# Substitutions in a minibinder against a PTS EIIA domain

Target, a PTS EIIA type-1 domain-containing protein from Actinomycetaceae: MRTQVYAPFAGRILLQSQIPDPVFSQGLVGPAFALVPTPSSEFVDVVSPVAGTLTRVMPHAFVVSLGKQTGIMVHLGIDTVKAPEGVFMPVLQQGQQVSAGQTVCRMVPDMLAQVGTSAVSPIVAMGGQFEDVSDTEAQAGQALALLVD

Starting binder, 70 residues: MIDENKEYTKEEALEKLEELKEEVKNGAVKNQIYVAVALIIIEVLMSLLEREERKKETYELMKELNKLLQ

Co-folded model of the target and the binder:
């Protein structure tokens, strides 16, 4: 099955091997690519890349389930779990249904590298693989890749 | 698995979380969606322990992680 994956926010695409964290770049979590968000000192929306169920929501990351064992994790920046208040703003809650392009949370892009080690934000396939990943920039909600399970 | 009845020192808890991270990578979590959930929870727990921020949420996250490891 192929599912259209939309960009969760505007940014530049990086290949998995370019992610500056071995857990993500070596595929230990799963097949991945990443977005580097367009710089901003203001909150921007982070939208769900696919329709599904928000199986897990944390300030810096969320997992959307498509069903059974297929889903996507969006992880905002690297080492950003320790971010203080003011970097991430929750919008939707764990367990909610979500449409592709629906705002899940908000973030301040300029703060990611300051509170963590990088603004590079991995997008990870769970129980599937990515195909047709764009090799340029993307706008929020733009078609970005296919999730194939 | 984390023993919910055992009191861990900070160092013991961090070591256990590293072991659990390896177990998740090696297939201890069968549902692939829950792999990502487990790893996020481990990431949060390690951060809370590193900062010595004991919280009610630490215990709740440990319980949730144990459910995913079953």
């Amino acid at each position: 099955m192929r599912t259209q994956v939309y960009a969760p926010f505007a940014g530049r695409i990086l290949l998995q091997s370019q992610i500056p964290d071995p857990v993500f770049s070596q595929g230990l979590v799963g097949p991945a690519f990443a977005l580097v968000p367009t710089p901003s000192s203001e909150f921007v929306d982070v939208v769900s890349p696919v329709a599904g169920t928000l199986t897990r929501v944390m300030p810096h990351a969320f997992v959307v389930s498509l069903g059974k064992q297929t889903g996507i994790m969006v992880h905002l920046g690297i080492d950003t779990v320790k971010a203080p208040e003011g970097v991430f703003m929750p919008v939707l809650q764990q367990g909610q249904q979500v449409s592709a392009g629906q705002t899940v949370c908000r973030m301040v892009p300029d703060m990611l590298a300051q509170v963590g080690t990088s603004a590079v934000s991995p997008i990870v396939a769970m129980g599937g693989q990515f195909e047709d990943v764009s090799d340029t920039e993307a706008q929020a909600g733009q078609a970005l890749a296919l999730l194939v399970d | 698995m984390i023993d919910e009845n055992k009191e861990y020192t900070k160092e013991e808890a961090l070591e256990k979380l590293e072991e659990l991270k390896e177990e998740v990578k090696n297939g201890a979590v069968k549902n692939q969606i829950y792999v990502a959930v487990a790893l996020i929870i481990i990431e949060v727990l390690m951060s809370l322990l590193e900062r010595e921020e004991r919280k009610k949420e630490t215990y709740e996250l440990m319980k949730e992680l144990n459910k995913l490891l079953q």

The binder's second helix lay across target strands bearing Arg56, Met58, Ala61, Met73, His75 and Met126, bordered by loops carrying Leu28, Val29, His60, Gln69 and Val81. Its first and third helices reached the target through Lys25 and Glu64. All structures and outcomes here were computed, and none was checked by experiment.

## Ile33Tyr

Binder Ile33, early in helix 2, sat against target Thr55, Ser65, Gln69, Thr70, Gly71 and Met126. Tyrosine here was predicted to be deleterious. The variant had no reliable pose, perhaps because the ring was too large for this enclosed spot.

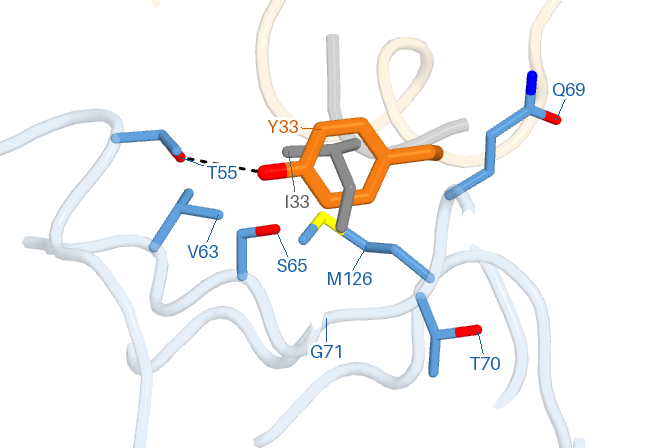
Ile33Tyr near target Ser65, Gln69 and Met126, with the old side chain gray, the new one orange and target residues blue. These views use one predicted model apiece and draw its polar contacts as dashes; only those that persist from model to model count as bonds in the text.

## Gln32Pro, Leu39Phe and Ile40Leu

In helix 2, Gln32 touched target Met126 and Gly127, Leu39 touched Val29, and Ile40 covered Met58, Ala61 and Met73. Together the substitutions were predicted to be strongly beneficial, and this became the running best.

Pro32 added target Gln69, Phe39 extended to Val23 and Leu28, and Leu40 kept the same partners. Binder Asn31 gained a hydrogen bond to the backbone of target Lys68, while Ala36 left Met73. Proline suits a helix's first turn, and phenylalanine can span a broad hydrophobic patch, but their individual shares were unresolved.

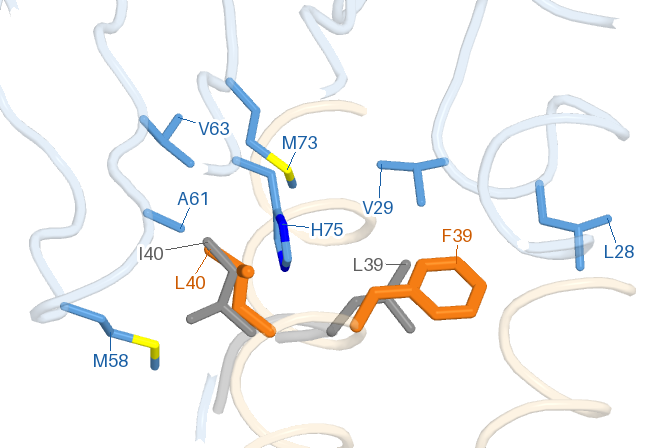
Ile40Leu and Leu39Phe with target Leu28, Val29, Met58, Ala61 and Met73.

## Phe39Leu, Ile41Val and Glu64Tyr

Phe39 covered target Val23, Leu28 and Val29, Ile41 grazed Arg56 and Met58, and Glu64 formed a salt bridge with Arg56. The combination was predicted to be deleterious. Leu39 retained only Val29, Val41 remained marginal, and Tyr64 rested against Arg56 without pairing its charge. Either the smaller hydrophobic footprint or the missing salt bridge could have been responsible.

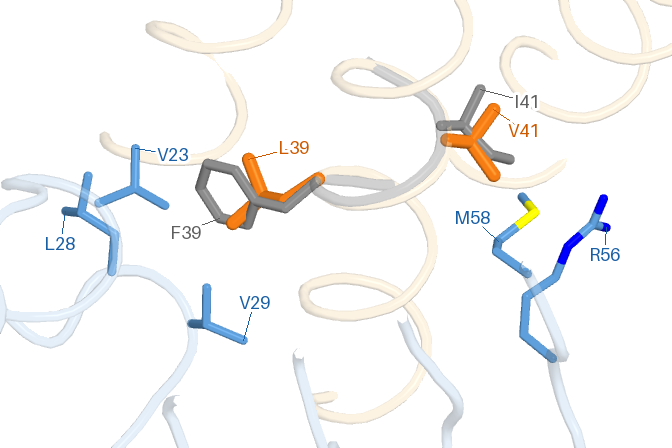
Phe39Leu and Ile41Val with target Val23, Leu28, Val29, Arg56 and Met58.

## Lys25Leu, Ala36Tyr and Leu40Asn

Lys25 leaned on target Leu28, Ala36 on Met126, and Leu40 on Met58, Ala61 and Met73. These substitutions were predicted to be severely deleterious, and the binder could not be placed with confidence. Tyrosine may have crowded the interface, and asparagine would have put a polar amide against a nonpolar surface.

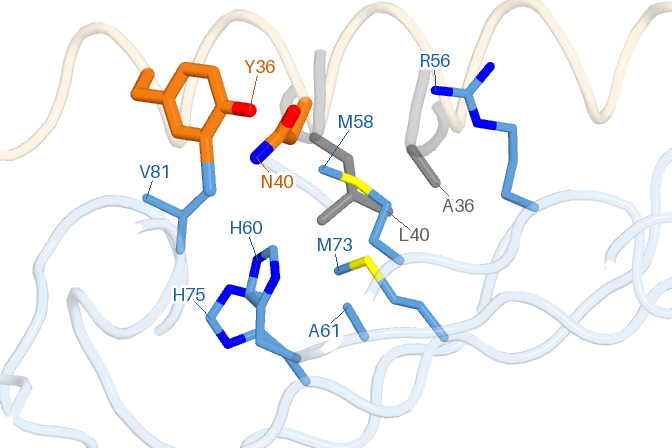
Leu40Asn and Ala36Tyr near target Met58, Ala61 and Met73.

## Ile41Thr

Ile41 made only glancing contact with target Arg56 and Met58. A deleterious effect was predicted for threonine. Thr41 hydrogen-bonded to Arg56 and some packing appeared elsewhere, but Ile33 lost target Val63 and Met126, and Lys25 lost Leu28. The new bond apparently did not compensate for the rearrangement.

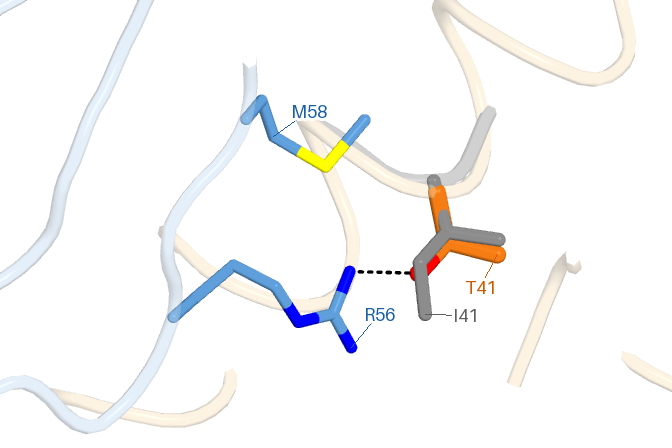
Ile41Thr beside target Arg56 and Met58.

## Phe39Leu, Glu43Tyr and Leu45Asp

Phe39 lay on the target's Val23, Leu28 and Val29. Glu43 hydrogen-bonded to His60 and His75 and touched Val81, while Leu45 had no persistent partner. The set was predicted to be strongly deleterious. No dependable pose emerged. Removing the carboxylate that engaged the histidines was a plausible cause, though reduced packing or a helix destabilized by aspartate could also have contributed.

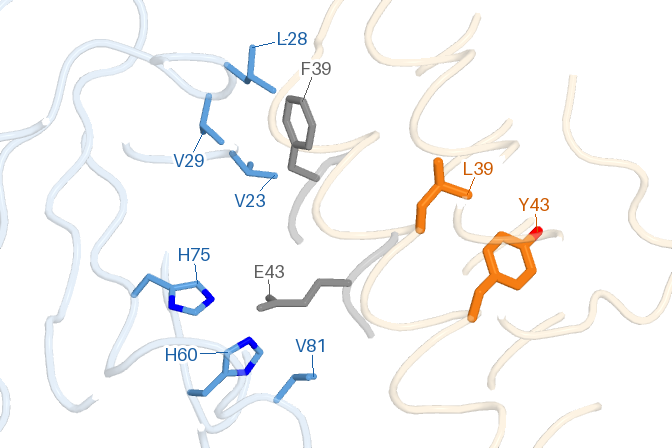
Glu43Tyr and Phe39Leu, overlaid on the earlier pose, with target Leu28, Val29, His60 and His75.

## Ala36Met

Ala36 faced target Met126. Methionine alone was predicted to be strongly deleterious. It reached Val63, Ile72, Met73, Val124 and Ala125 as well as Met126, but the pose shifted: Asn31 lost its bond to target Lys68, and Pro32 left Gly127. Together with the Ala36Tyr variant, this suggested that the helix needed a small residue here to seat properly, whatever a longer one could touch.

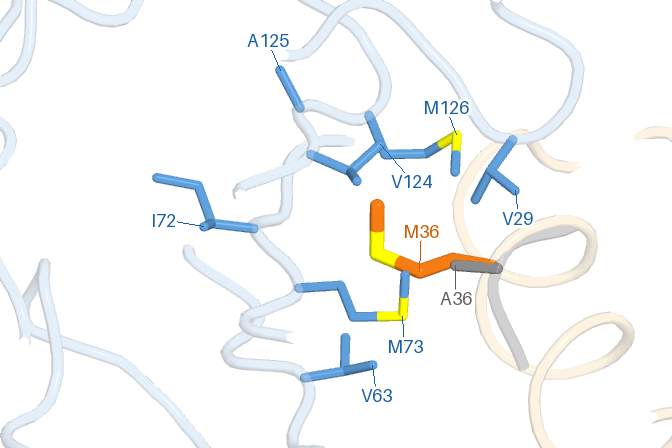
Ala36Met among target Val63, Ile72, Met73, Val124, Ala125 and Met126.

## Pro32Leu

Pro32 began helix 2, against target Gln69, Met126 and Gly127. The prediction for leucine was strongly deleterious. Leu32 kept only Gly127, and both Lys25 and Phe39 lost target Leu28. Proline's compact ring probably fitted this corner better and steadied the start of the helix.

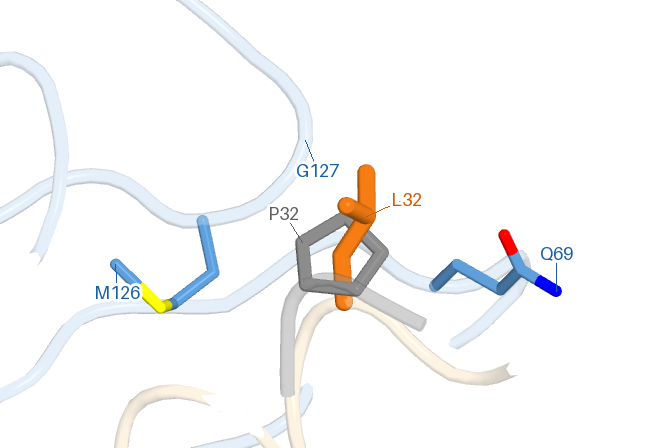
Pro32Leu with target Gln69, Met126 and Gly127.

## Glu50Pro

Glu50, late in helix 2, had no lasting target contact. Proline was predicted to be deleterious. It also stayed off the target, yet contacts changed elsewhere, with Lys25 and Phe39 leaving Leu28. Lacking a backbone amide hydrogen, proline may have distorted the helix this far from its start.

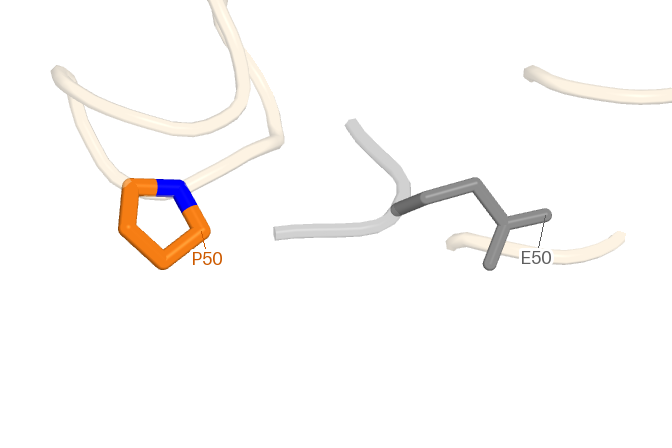
Glu50Pro, with the old binder overlaid on the new pose and no target residue close enough to draw.

## Leu49Ile

Leu49 in helix 2 likewise had no regular target partner. Isoleucine was predicted to be beneficial, and the variant became the running best. Ile49 did not engage the target either, so the contacts offered no explanation.

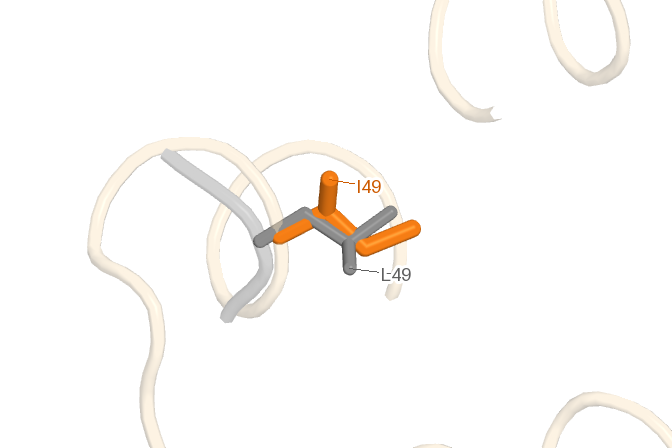
Leu49Ile, with no target residue near enough to show.

## Ile33Gln, Val35Trp and Val44Phe

Ile33 contacted target Ser65, Gln69, Thr70 and Met126, Val35 brushed Leu28 and Val29, and Val44 met Met58 and Val81. Jointly, the changes were predicted to be strongly deleterious.

Gln33 hydrogen-bonded to target Ser65 and the backbones of Gly67 and Lys68 but gave up Thr70 and Met126. Trp35 bonded to the Leu28 backbone and lay against Val29, Phe44 found no new partners, and Lys25 and Phe39 lost Leu28. The added hydrogen bonds seemingly could not offset lost packing or extra bulk.

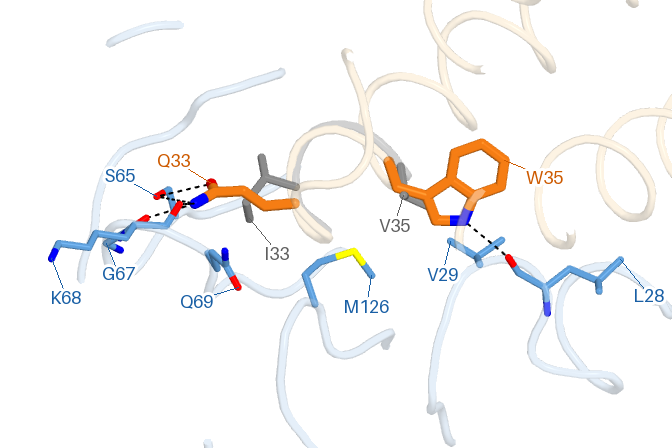
Ile33Gln and Val35Trp with target Leu28, Val29, Ser65, Gly67 and Lys68.

## Ile41Thr, Tyr59Phe and Asn66Arg

Ile41 rested on target Arg56, whereas Tyr59 and Asn66 in helix 3 had no steady partners. This variant was predicted to be deleterious. Phe59 reached target Pro22, Val23, Gln26 and Leu28, and Arg66 touched Leu28 and bonded to the Val29 backbone. However, Thr41 disengaged, Ile33 lost Met126, and Lys25 and Phe39 lost Leu28. Helix 3 may have gained its contacts at the expense of existing ones, and Ile41Thr had already been unfavorable alone.

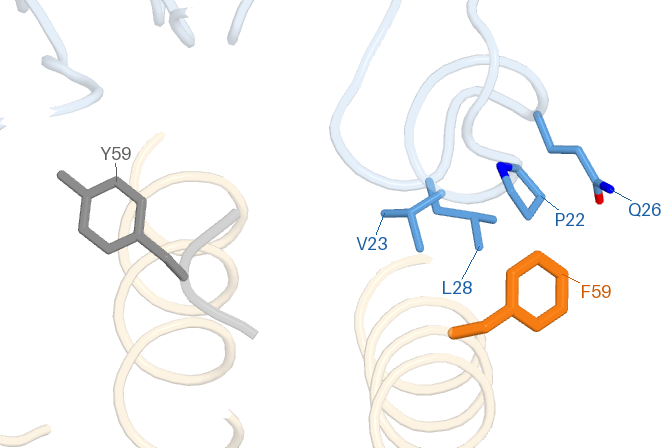
Tyr59Phe near target Pro22, Val23, Gln26 and Leu28, with the old binder overlaid on the new pose.

## Ile33Leu, Arg51Leu and Glu64Val

Ile33 nestled among target Ser65, Gln69, Thr70 and Met126, Arg51 touched Lys82, and Glu64 paired with Arg56. A strongly deleterious effect was predicted, with no credible placement of the binder. Leucine's different branching may have fitted poorly, and valine could not form the salt bridge, but no single cause was isolated.

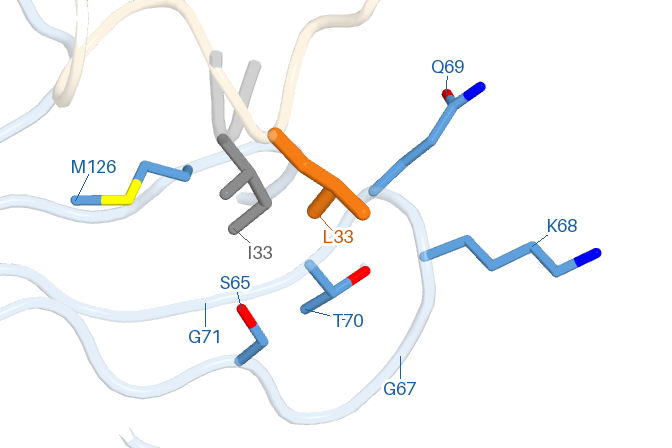
Ile33Leu, overlaid on the earlier pose, with target Ser65, Gln69, Thr70 and Met126.

## Ile41Pro, Val44Lys and Arg51Asn

Along helix 2, Ile41 met target Arg56, Val44 met Met58 and Val81, and Arg51 met Lys82. The replacements were predicted to be highly deleterious. Pro41 and Lys44 kept those partners, but Asn51 lost contact and Pro32 left Met126. A mid-helix proline and a charge against hydrophobic residues were both likely liabilities.

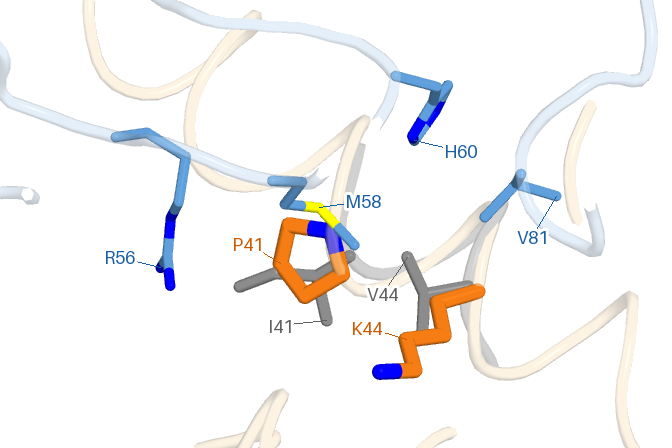
Val44Lys and Ile41Pro with target Arg56, Met58, His60 and Val81.

## Tyr59Phe

Tyr59 in helix 3 made no consistent target contact. On its own, phenylalanine was predicted to be neutral, and the running best was retained. Phe59 stayed clear of the target, and Arg51 lost Lys82. The hydroxyl thus seemed dispensable, and the earlier Phe59 contacts probably depended on the accompanying substitutions.

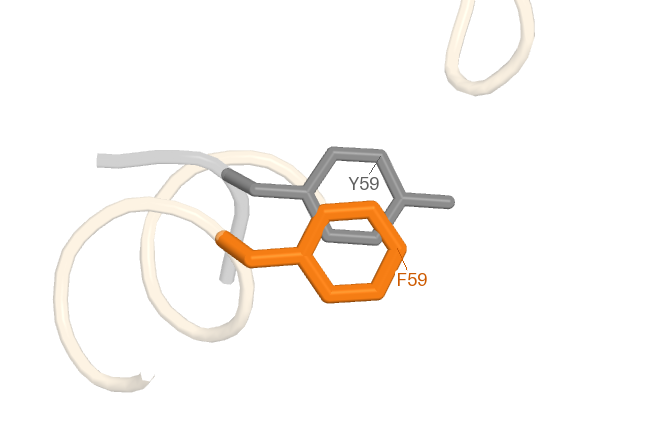
Tyr59Phe, with no target residue within drawing range.

## Pro32Ala, Val37Leu and Arg54Leu

Pro32 touched target Gln69, Met126 and Gly127, Val37 touched Arg56, and the loop residue Arg54 had no stable contact. Collectively they were predicted to be strongly deleterious when replaced. Ala32 kept only Met126, Leu37 added Val63, and Leu54 remained unengaged. Asn31 lost its bond to target Lys68, and Ile33 left Ser65. As with Pro32Leu, removing proline may have loosened this end of the helix, although the other substitutions could share responsibility.

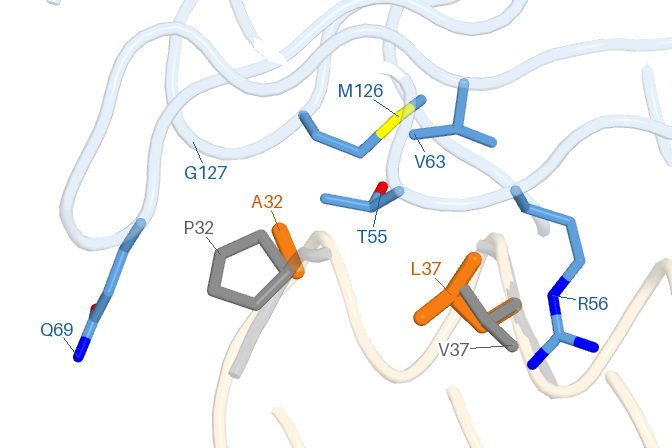
Pro32Ala and Val37Leu with target Arg56, Val63, Gln69, Met126 and Gly127.

## The final design

The best design carried Gln32Pro, Leu39Phe, Ile40Leu and Leu49Ile. It was predicted to be far better than the start, with a confidently modelled interface.

Final sequence: MIDENKEYTKEEALEKLEELKEEVKNGAVKNPIYVAVAFLIIEVLMSLIEREERKKETYELMKELNKLLQ

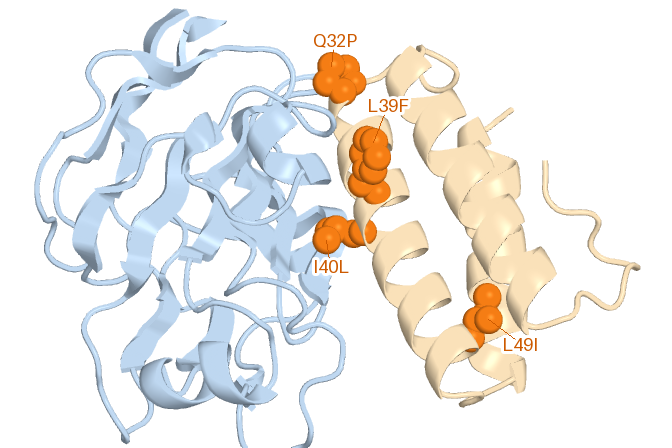
The final complex, with the target pale blue, the binder pale orange and side chains that differ from the start as orange spheres.

## What the target wants

The predictions favored an unbroken helix 2 carrying most of the interface. At its start, they favored binder Pro32 against target Gln69, Met126 and Gly127, a compact branched Ile33, and a small Ala36, with Asn31 bonding to the Lys68 backbone.

Other preferences rested on combined substitutions and were less certain. These were an aromatic residue at binder position 39 over target Val23, Leu28 and Val29, and aliphatic residues at 40 and 44 over the surface formed by Met58, Met73 and Val81. Carboxylates were retained at 43, for target His60 and His75, and at 64, for Arg56. Isoleucine was preferred to threonine at 41 and, for unclear reasons, to leucine at 49.

The predictions disfavored bulk at 33 or 36, proline beyond the first turn of helix 2, polar residues on its hydrophobic face, and new contacts gained by disturbing the existing fit.